Engineer: The target is a PadR family transcriptional regulator from Euryarchaeota.

Its sequence: MRDHKHQGRGFLSFLILWMLRNDKMNGSEITDEMEKRKGRRFSPGTIYPVLKKLKDKGLIIDDEEKRYSLTEKGKKELIIRIDNFFKSFHDLEEMRKYRNDYEQ

The starting nanobody: QVQLQESGGGLVQPGGSLRLSCAASGFTFGDSVMSWVRQAPGEGREWVSSILEVIGLIYYDDSVKGRFTIARDNVKNTLYLLMDSLKSDDTAVYYCTTGSLDDEGYVVRPVWGQGTQVTVSS

Predicted complex (target, then binder):
């Protein structure tokens, strides 16, 4: 899923964790919100395997009504992914500044 | 194949305004991270602003907060940087860049435009 030619698939688990940050959502609600955010509708064959993988990793749980929510591990994982986003932009400049300081 | 082309740069007096545009072809913005990065002569590249609409993220460097506005137009497939209250320190080549988020949140496979020169002359 890390091939840049795969449109948006590598981002679905991050987006699902983000959507569940404040609320429980069932699979239909996740699909509807995903469509609003990404501008296209994803099939159950795409969404539910991602939900299964997140659940198998202990990042989300569901209740008897199939509403999903983040576990404590899932909340920590979301924070790590947000930090990784900012690292993609900040670390290049900080690494440059750090190297320049040590060359003096 | 993804291509980015910036326009809208030029020479402006301090306190002036410019609107930069970045036209994208070969993809739609969707879940892409869209950013402006600038580089002054003899300096490294400086992250100016980013937008990731799918999570509602808009980021500005402290040096431009309140003066610059990033926006995207999904119909025109265009990213904008509205620059107000320009200062001589804003003089730089401004680059549009885009990348994909992976599942771990890293921005991967960035594509860069050619840049547009902004010069704020005192």
């Amino acid at each position: 899923m890390r091939d840049h030619k795969h449109q948006g698939r590598g981002f679905l688990s991050f987006l699902i964790l983000w959507m569940l940050r404040n609320d429980k959502m069932n699979g239909s609600e996740i699909t509807d919100e995903m469509e609003k955010r990404k501008g296209r509708r994803f099939s159950p064959g795409t969404i539910y395997p991602v939900l299964k993988k997140l659940k198998d990793k202990g990042l989300i749980i569901d209740d008897e009504e199939k509403r999903y929510s983040l576990t404590e591990k899932g909340k920590k994982e979301l924070i790590i992914r947000i930090d990784n986003f900012f690292k993609s932009f900040h670390d290049l400049e900080e690494m440059r500044k750090y190297r320049n300081d040590y060359e003096q | 194949q993804v291509q980015l082309q910036e326009s809208g740069g030029g020479l402006v007096q301090p306190g002036g305004s410019l609107r930069l545009s970045c036209a994208a072809s070969g993809f739609t913005f969707g879940d892409s991270v869209m950013s402006w990065v600038r580089q002054a002569p003899g300096e490294g590249r400086e992250w100016v602003s980013s937008i990731l609409e799918v999570i509602g993220l808009i980021y500005y460097d402290d040096s431009v907060k309140g003066r610059f506005t990033i926006a995207r137009d999904n119909v025109k497939n265009t990213l904008y940087l509205l620059m107000d209250s320009l200062k001589s320190d804003d003089t730089a080549v401004y680059y549009c860049t885009t990348g994909s988020l992976d599942d771990e949140g890293y921005v991967v496979r960035p594509v860069w435009g050619q840049g547009t020169q902004v010069t704020v002359s005192s």

Analyst: All structures and binding outcomes here are computed predictions, not laboratory measurements.

Engineer: Numbering each chain sequentially, what does D102M in the binder's CDR3 do?

Analyst: It is expected to reduce affinity sharply. D102 only grazes target F14, and with methionine the binder has no reliable placement. So slight a contact does not explain the loss.

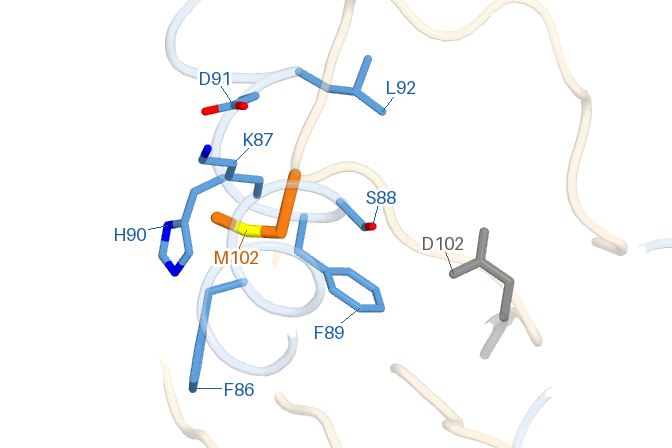
D102M overlaid on the earlier pose, with the old side chain gray, the new one orange and target residues, including F86, S88 and F89, blue. Dashes in these pictures mark polar contacts in a single prediction; only those that persist from model to model count as bonds in the text.

Engineer: And G105M, in the same loop?

Analyst: That variant is a poorer predicted binder. Methionine keeps glycine's backbone hydrogen bond to target F85 and adds packing against F11, F14, R81 and F85. However, binder D103 loses its hydrogen bond to target S13, so fitting the side chain may disturb the loop.

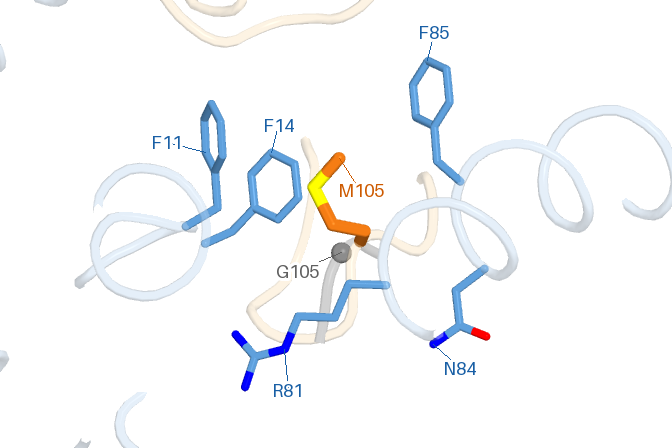
G105M with target F11, F14, R81, N84 and F85.

Engineer: What about Y106G next door?

Analyst: Predicted binding is greatly reduced. Tyrosine lies against target N84 and hydrogen-bonds to it. Glycine has no side chain to offer, and no convincing complex emerges.

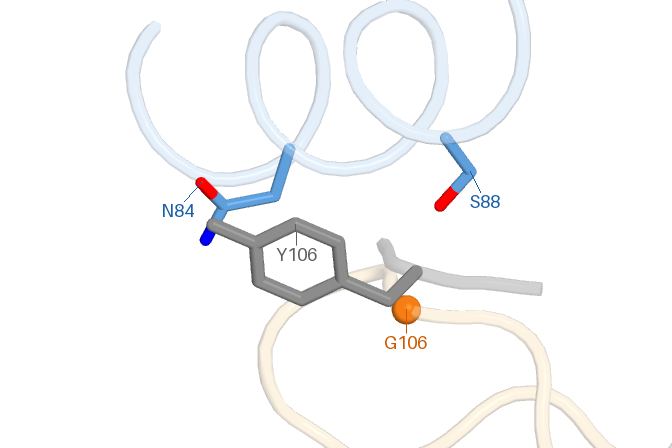
Y106G beside target N84 and S88.

Engineer: And Y106D?

Analyst: It is predicted to be very harmful too, with no dependable pose. Aspartate can accept hydrogen bonds, but is perhaps too short to replace tyrosine's packing against target N84.

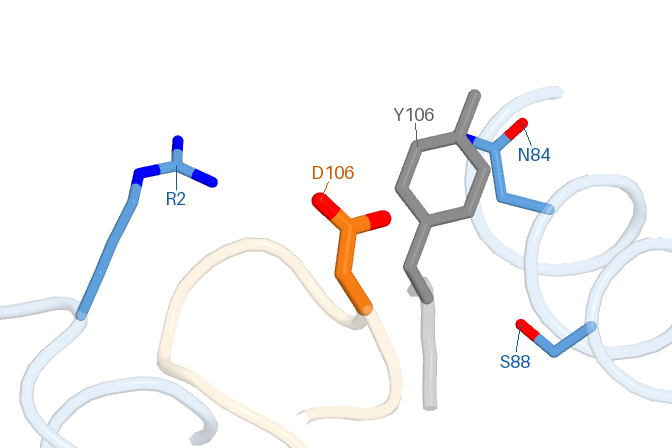
Y106D on the earlier pose, with target R2, N84 and S88.

Engineer: How does L101V in CDR3 fare?

Analyst: It is expected to enhance affinity, and this variant becomes the working design. Valine touches the same target rings as leucine: F11, F14 and F85. The smaller hydrophobic side chain may fit them more comfortably, though the contacts alone do not show why.

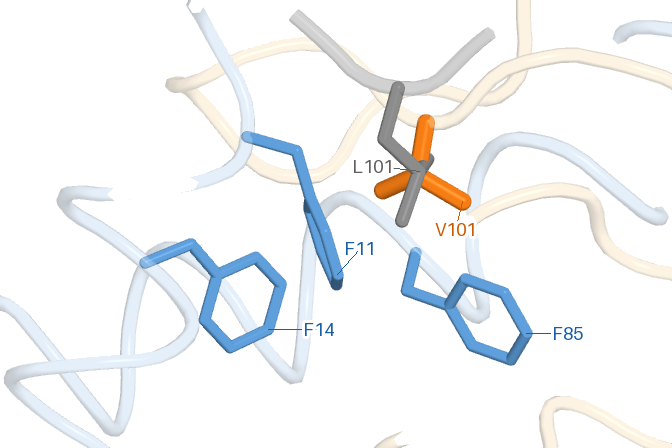
L101V among target F11, F14 and F85.

Engineer: What if S35Y, in CDR1, is added to that?

Analyst: The result is a far poorer predicted binder. Serine lightly brushes target F89, whereas tyrosine leaves the binding mode unresolved. There may be no room for a ring.

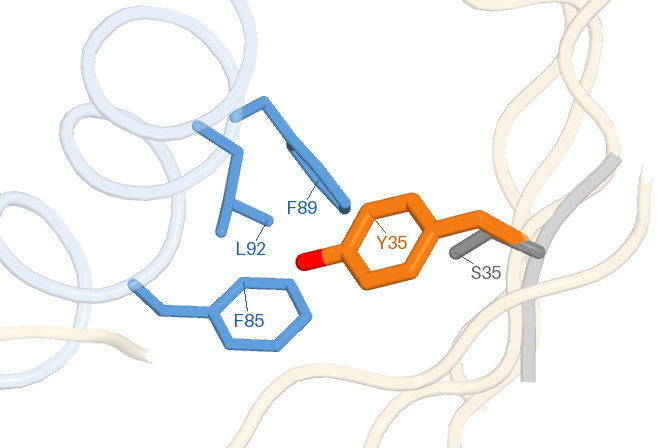
S35Y on the earlier pose, with target F85, F89 and L92.

Engineer: Back in CDR3, what about D102T?

Analyst: Predicted binding is essentially unchanged, so D102 stays. Aspartate skims target G10, F11 and F14, and threonine just the two phenylalanines. A like-charge approach between binder E104 and target E77 disappears, without evident benefit.

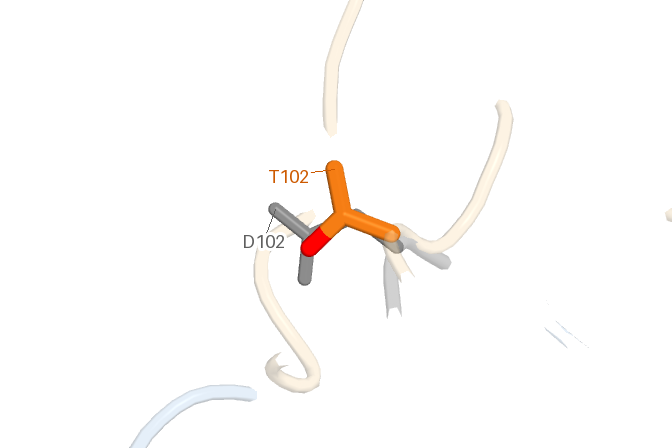
Close-up of D102T on the binder.

Engineer: And G105H?

Analyst: It is expected to reduce affinity severely. Glycine's backbone bonds to that of target F85, but histidine yields no trustworthy pose. Such a close approach probably leaves little space for a rigid ring.

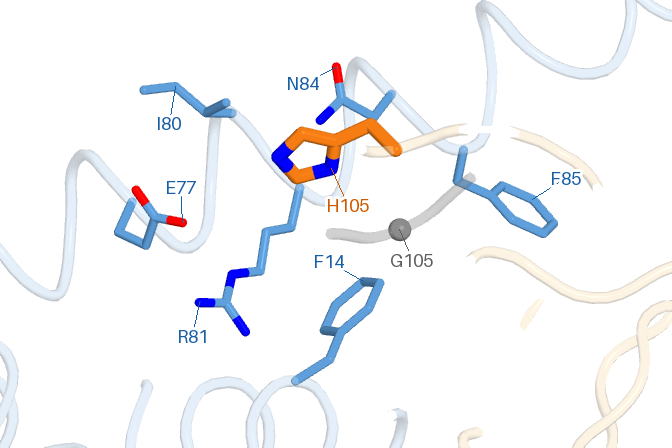
G105H on the earlier pose, with target residues including F14, R81, N84 and F85.

Engineer: What does D31I do in CDR1?

Analyst: Predicted binding is reduced. Aspartate rests against target K38 and forms a salt bridge with it, while uncharged isoleucine merely grazes target F11. The binder shifts and gains some packing elsewhere, but its V54 loses a backbone hydrogen bond to target R37, and its R72 nears the like-charged K38. The salt bridge may help set the orientation.

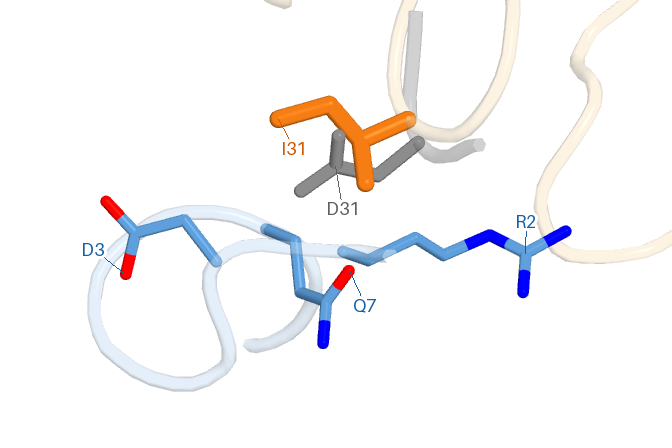
D31I, with the old binder overlaid on the new pose and target R2, D3 and Q7.

Engineer: How about Y106R?

Analyst: It is predicted to be harmless but no gain, so tyrosine stays. Arginine loses the hydrogen bond to target N84 yet still lies against it. Given the glycine and aspartate results, a side chain large enough to pack there seems to matter more than that bond, though new contacts elsewhere, such as binder W112 with target R96, may compensate.

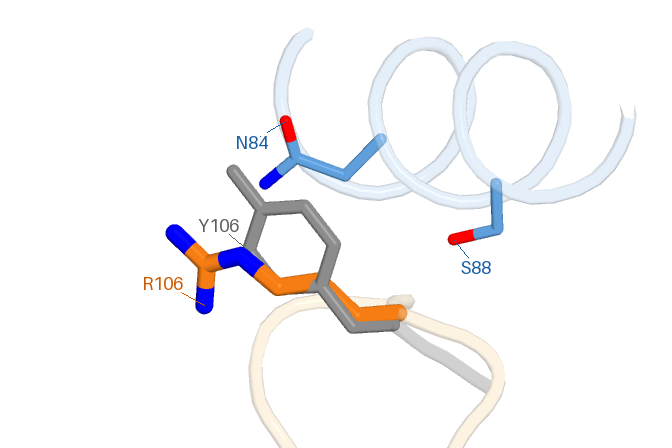
Y106R beside target N84 and S88.

Engineer: Turning to CDR2, what about I55L?

Analyst: Predicted binding is about the same, and I55 is kept. Isoleucine contacts target W18 through packing and a backbone hydrogen bond. In a shifted pose, leucine spreads across target F11, F14, L15 and W18 but lacks that bond, and binder R109 gains a salt bridge to target D3. Gains and losses may cancel.

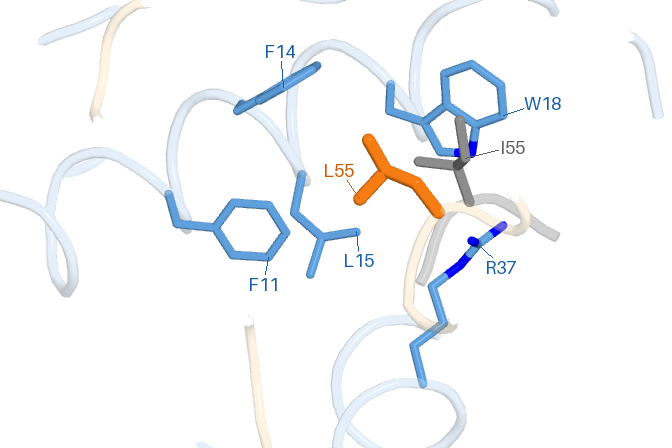
I55L with target F11, F14, L15, W18 and R37.

Engineer: And L57K in that loop?

Analyst: It is predicted to be very harmful. Leucine sits against target F85, whereas lysine finds no lasting partner. The pose moves, and binder V101 loses its packing against target F11 and F85. A charge probably suits this aromatic surface poorly.

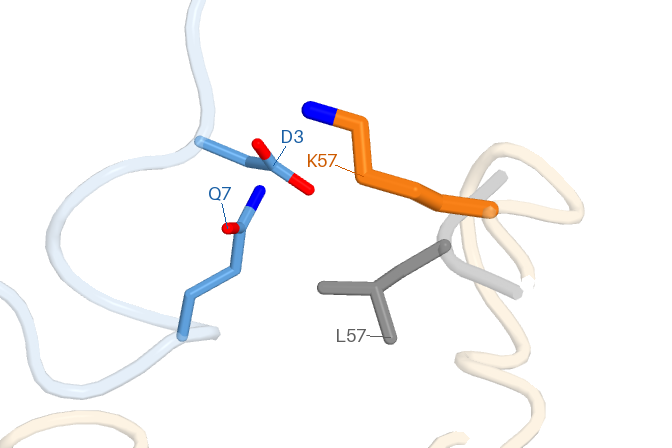
L57K, with the old binder overlaid on the new pose and target D3 and Q7.

Engineer: What happens with S35K?

Analyst: Predicted binding is greatly reduced. Serine's light touch on target F89 gives way to an uncertain placement. Lysine and tyrosine differ chemically but are both much larger than serine, which suggests a size limit.

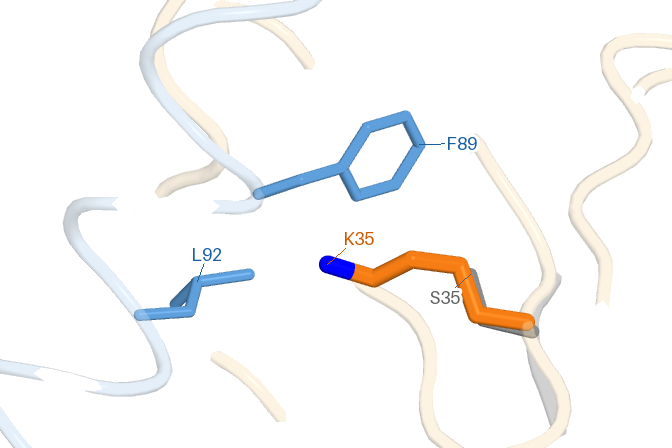
S35K on the earlier pose, with target F89 and L92.

Engineer: And L57I?

Analyst: This is a poorer predicted binder. Isoleucine keeps the contact with target F85 and adds F86, but the binder shifts and its V107 loses a backbone hydrogen bond to target S88. Shape seems to count here as well as hydrophobicity.

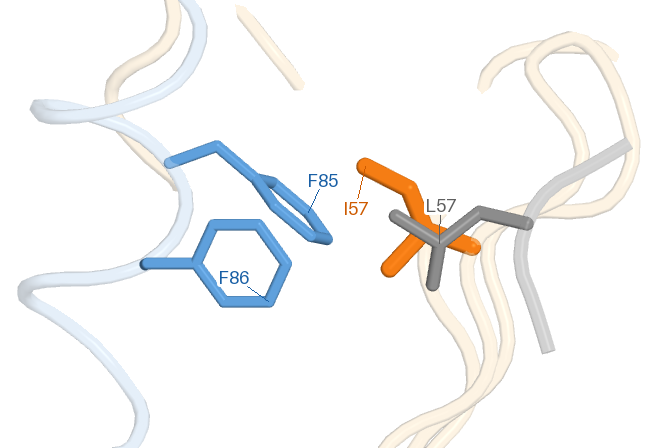
L57I beside target F85 and F86.

Engineer: What about G105D?

Analyst: It is expected to reduce affinity steeply. No credible pose remains to show glycine's backbone bond with target F85. Methionine, histidine and aspartate all trail glycine, so the loop probably needs its small size or backbone freedom.

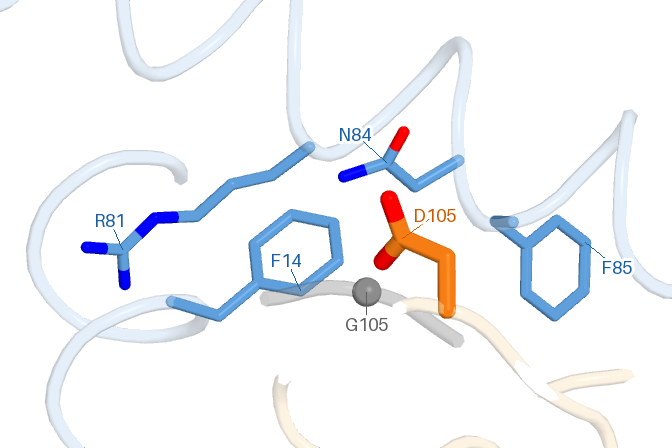
G105D on the earlier pose, with target F14, R81, N84 and F85.

Engineer: How does I55M fare?

Analyst: Predicted binding is improved, and the replacement joins L101V in the working design. Like leucine, methionine reaches beyond target W18 to F11, F14 and L15, but it also keeps isoleucine's backbone hydrogen bond to W18. Its flexible, unbranched chain may permit both. As the pose adjusts, binder L57 reaches target W18 and binder Y59 reaches target F89, although binder D103 loses a bond to the backbone of target S13.

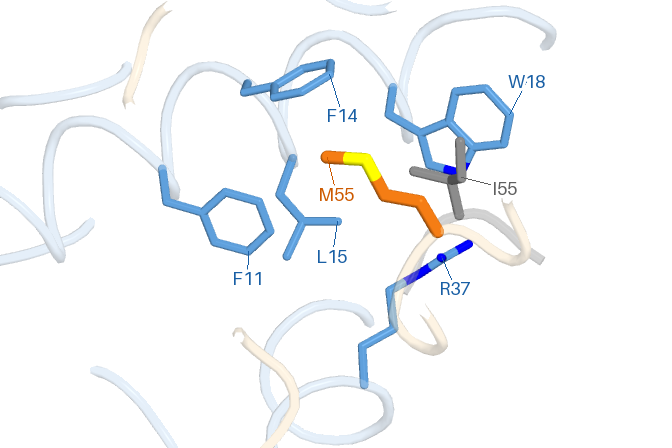
I55M with target F11, F14, L15, W18 and R37.

Engineer: And L52V, also in CDR2?

Analyst: It is predicted to be harmful. Leucine spans target F11 and F85, while valine reaches only F85. Binder L57 and Y59 also lose their hold on target F85 and F89, respectively. Binder D103 gains hydrogen bonds, but these apparently do not offset the thinner packing.

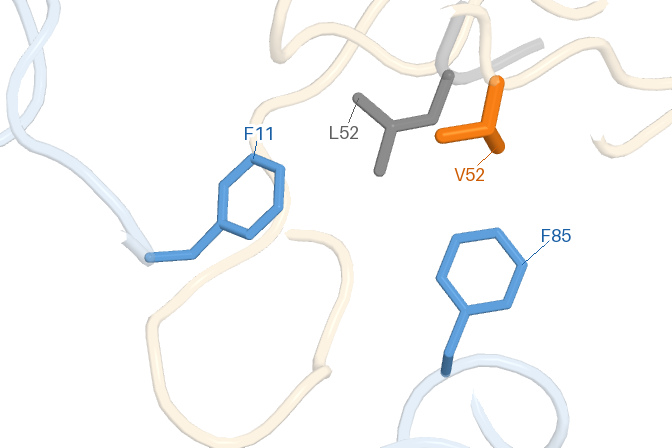
L52V beside target F11 and F85.

Engineer: What does D102W do?

Analyst: It gives a much poorer predicted binder. Aspartate's faint contact with target F14 is replaced by no clear binding mode. As with methionine here, bulk may be the problem.

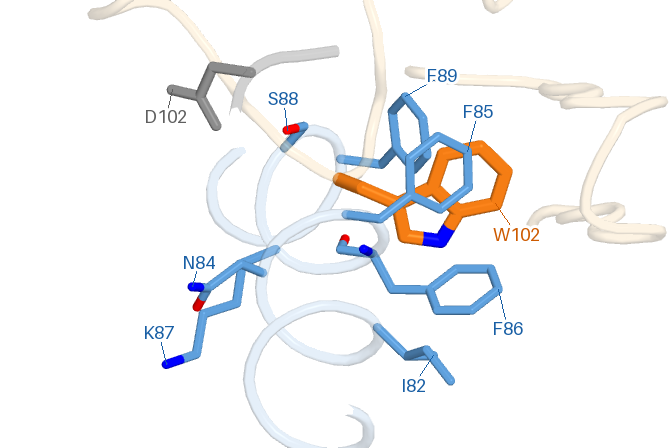
D102W on the earlier pose, with target residues including N84, F85, S88 and F89.

Engineer: And D102T, now with M55 present?

Analyst: This time it is predicted to be helpful, and it is kept. Aspartate brushes target F14, threonine brushes F11 as well, and binder D31 gains packing against target K38. These small differences do not fully explain the gain, but the earlier neutral result suggests that a replacement's value can depend on the rest of the binder.

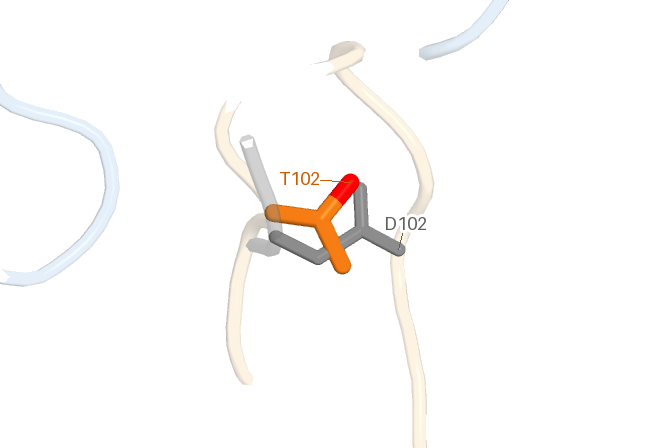
Close-up of the binder's D102T replacement.

Engineer: Which design ranks highest overall?

Analyst: I55M/L101V/D102T is a far better predicted binder than the start, with moderate confidence in its modelled interface.

Its sequence: QVQLQESGGGLVQPGGSLRLSCAASGFTFGDSVMSWVRQAPGEGREWVSSILEVMGLIYYDDSVKGRFTIARDNVKNTLYLLMDSLKSDDTAVYYCTTGSVTDEGYVVRPVWGQGTQVTVSS

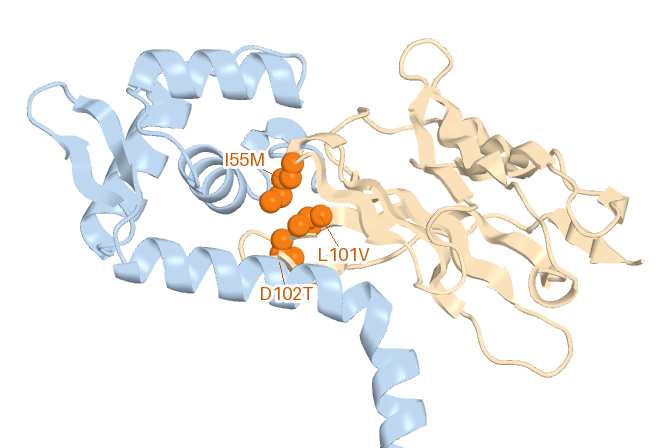
The whole final complex, with the target pale blue, the binder pale orange and the side chains at I55M/L101V/D102T as orange spheres.

Engineer: So what does this target want from a binder?

Analyst: The predictions favor well-fitted hydrophobic side chains over the target's aromatic F11, F14, W18, F85, F86 and F89. On the binder, that means flexible methionine at 55, compact valine at 101 and leucines at 52 and 57, supported by V33, W47, Y59 and V107, which no variant tests.

Around that patch, they favor binder aspartate at 31 to pair with target K38, glycine at 105 against the backbone of target F85, and a large side chain at 106, tyrosine or arginine, against target N84. Binder positions 35 and 102 do best small, with serine and threonine.

They disfavor bulk at 35 or 102, replacing glycine at 105, shortening 52 or 106, lysine or isoleucine at 57, and giving up the salt bridge at 31. Extra packing can still come with poorer predicted binding when hydrogen bonds are lost elsewhere.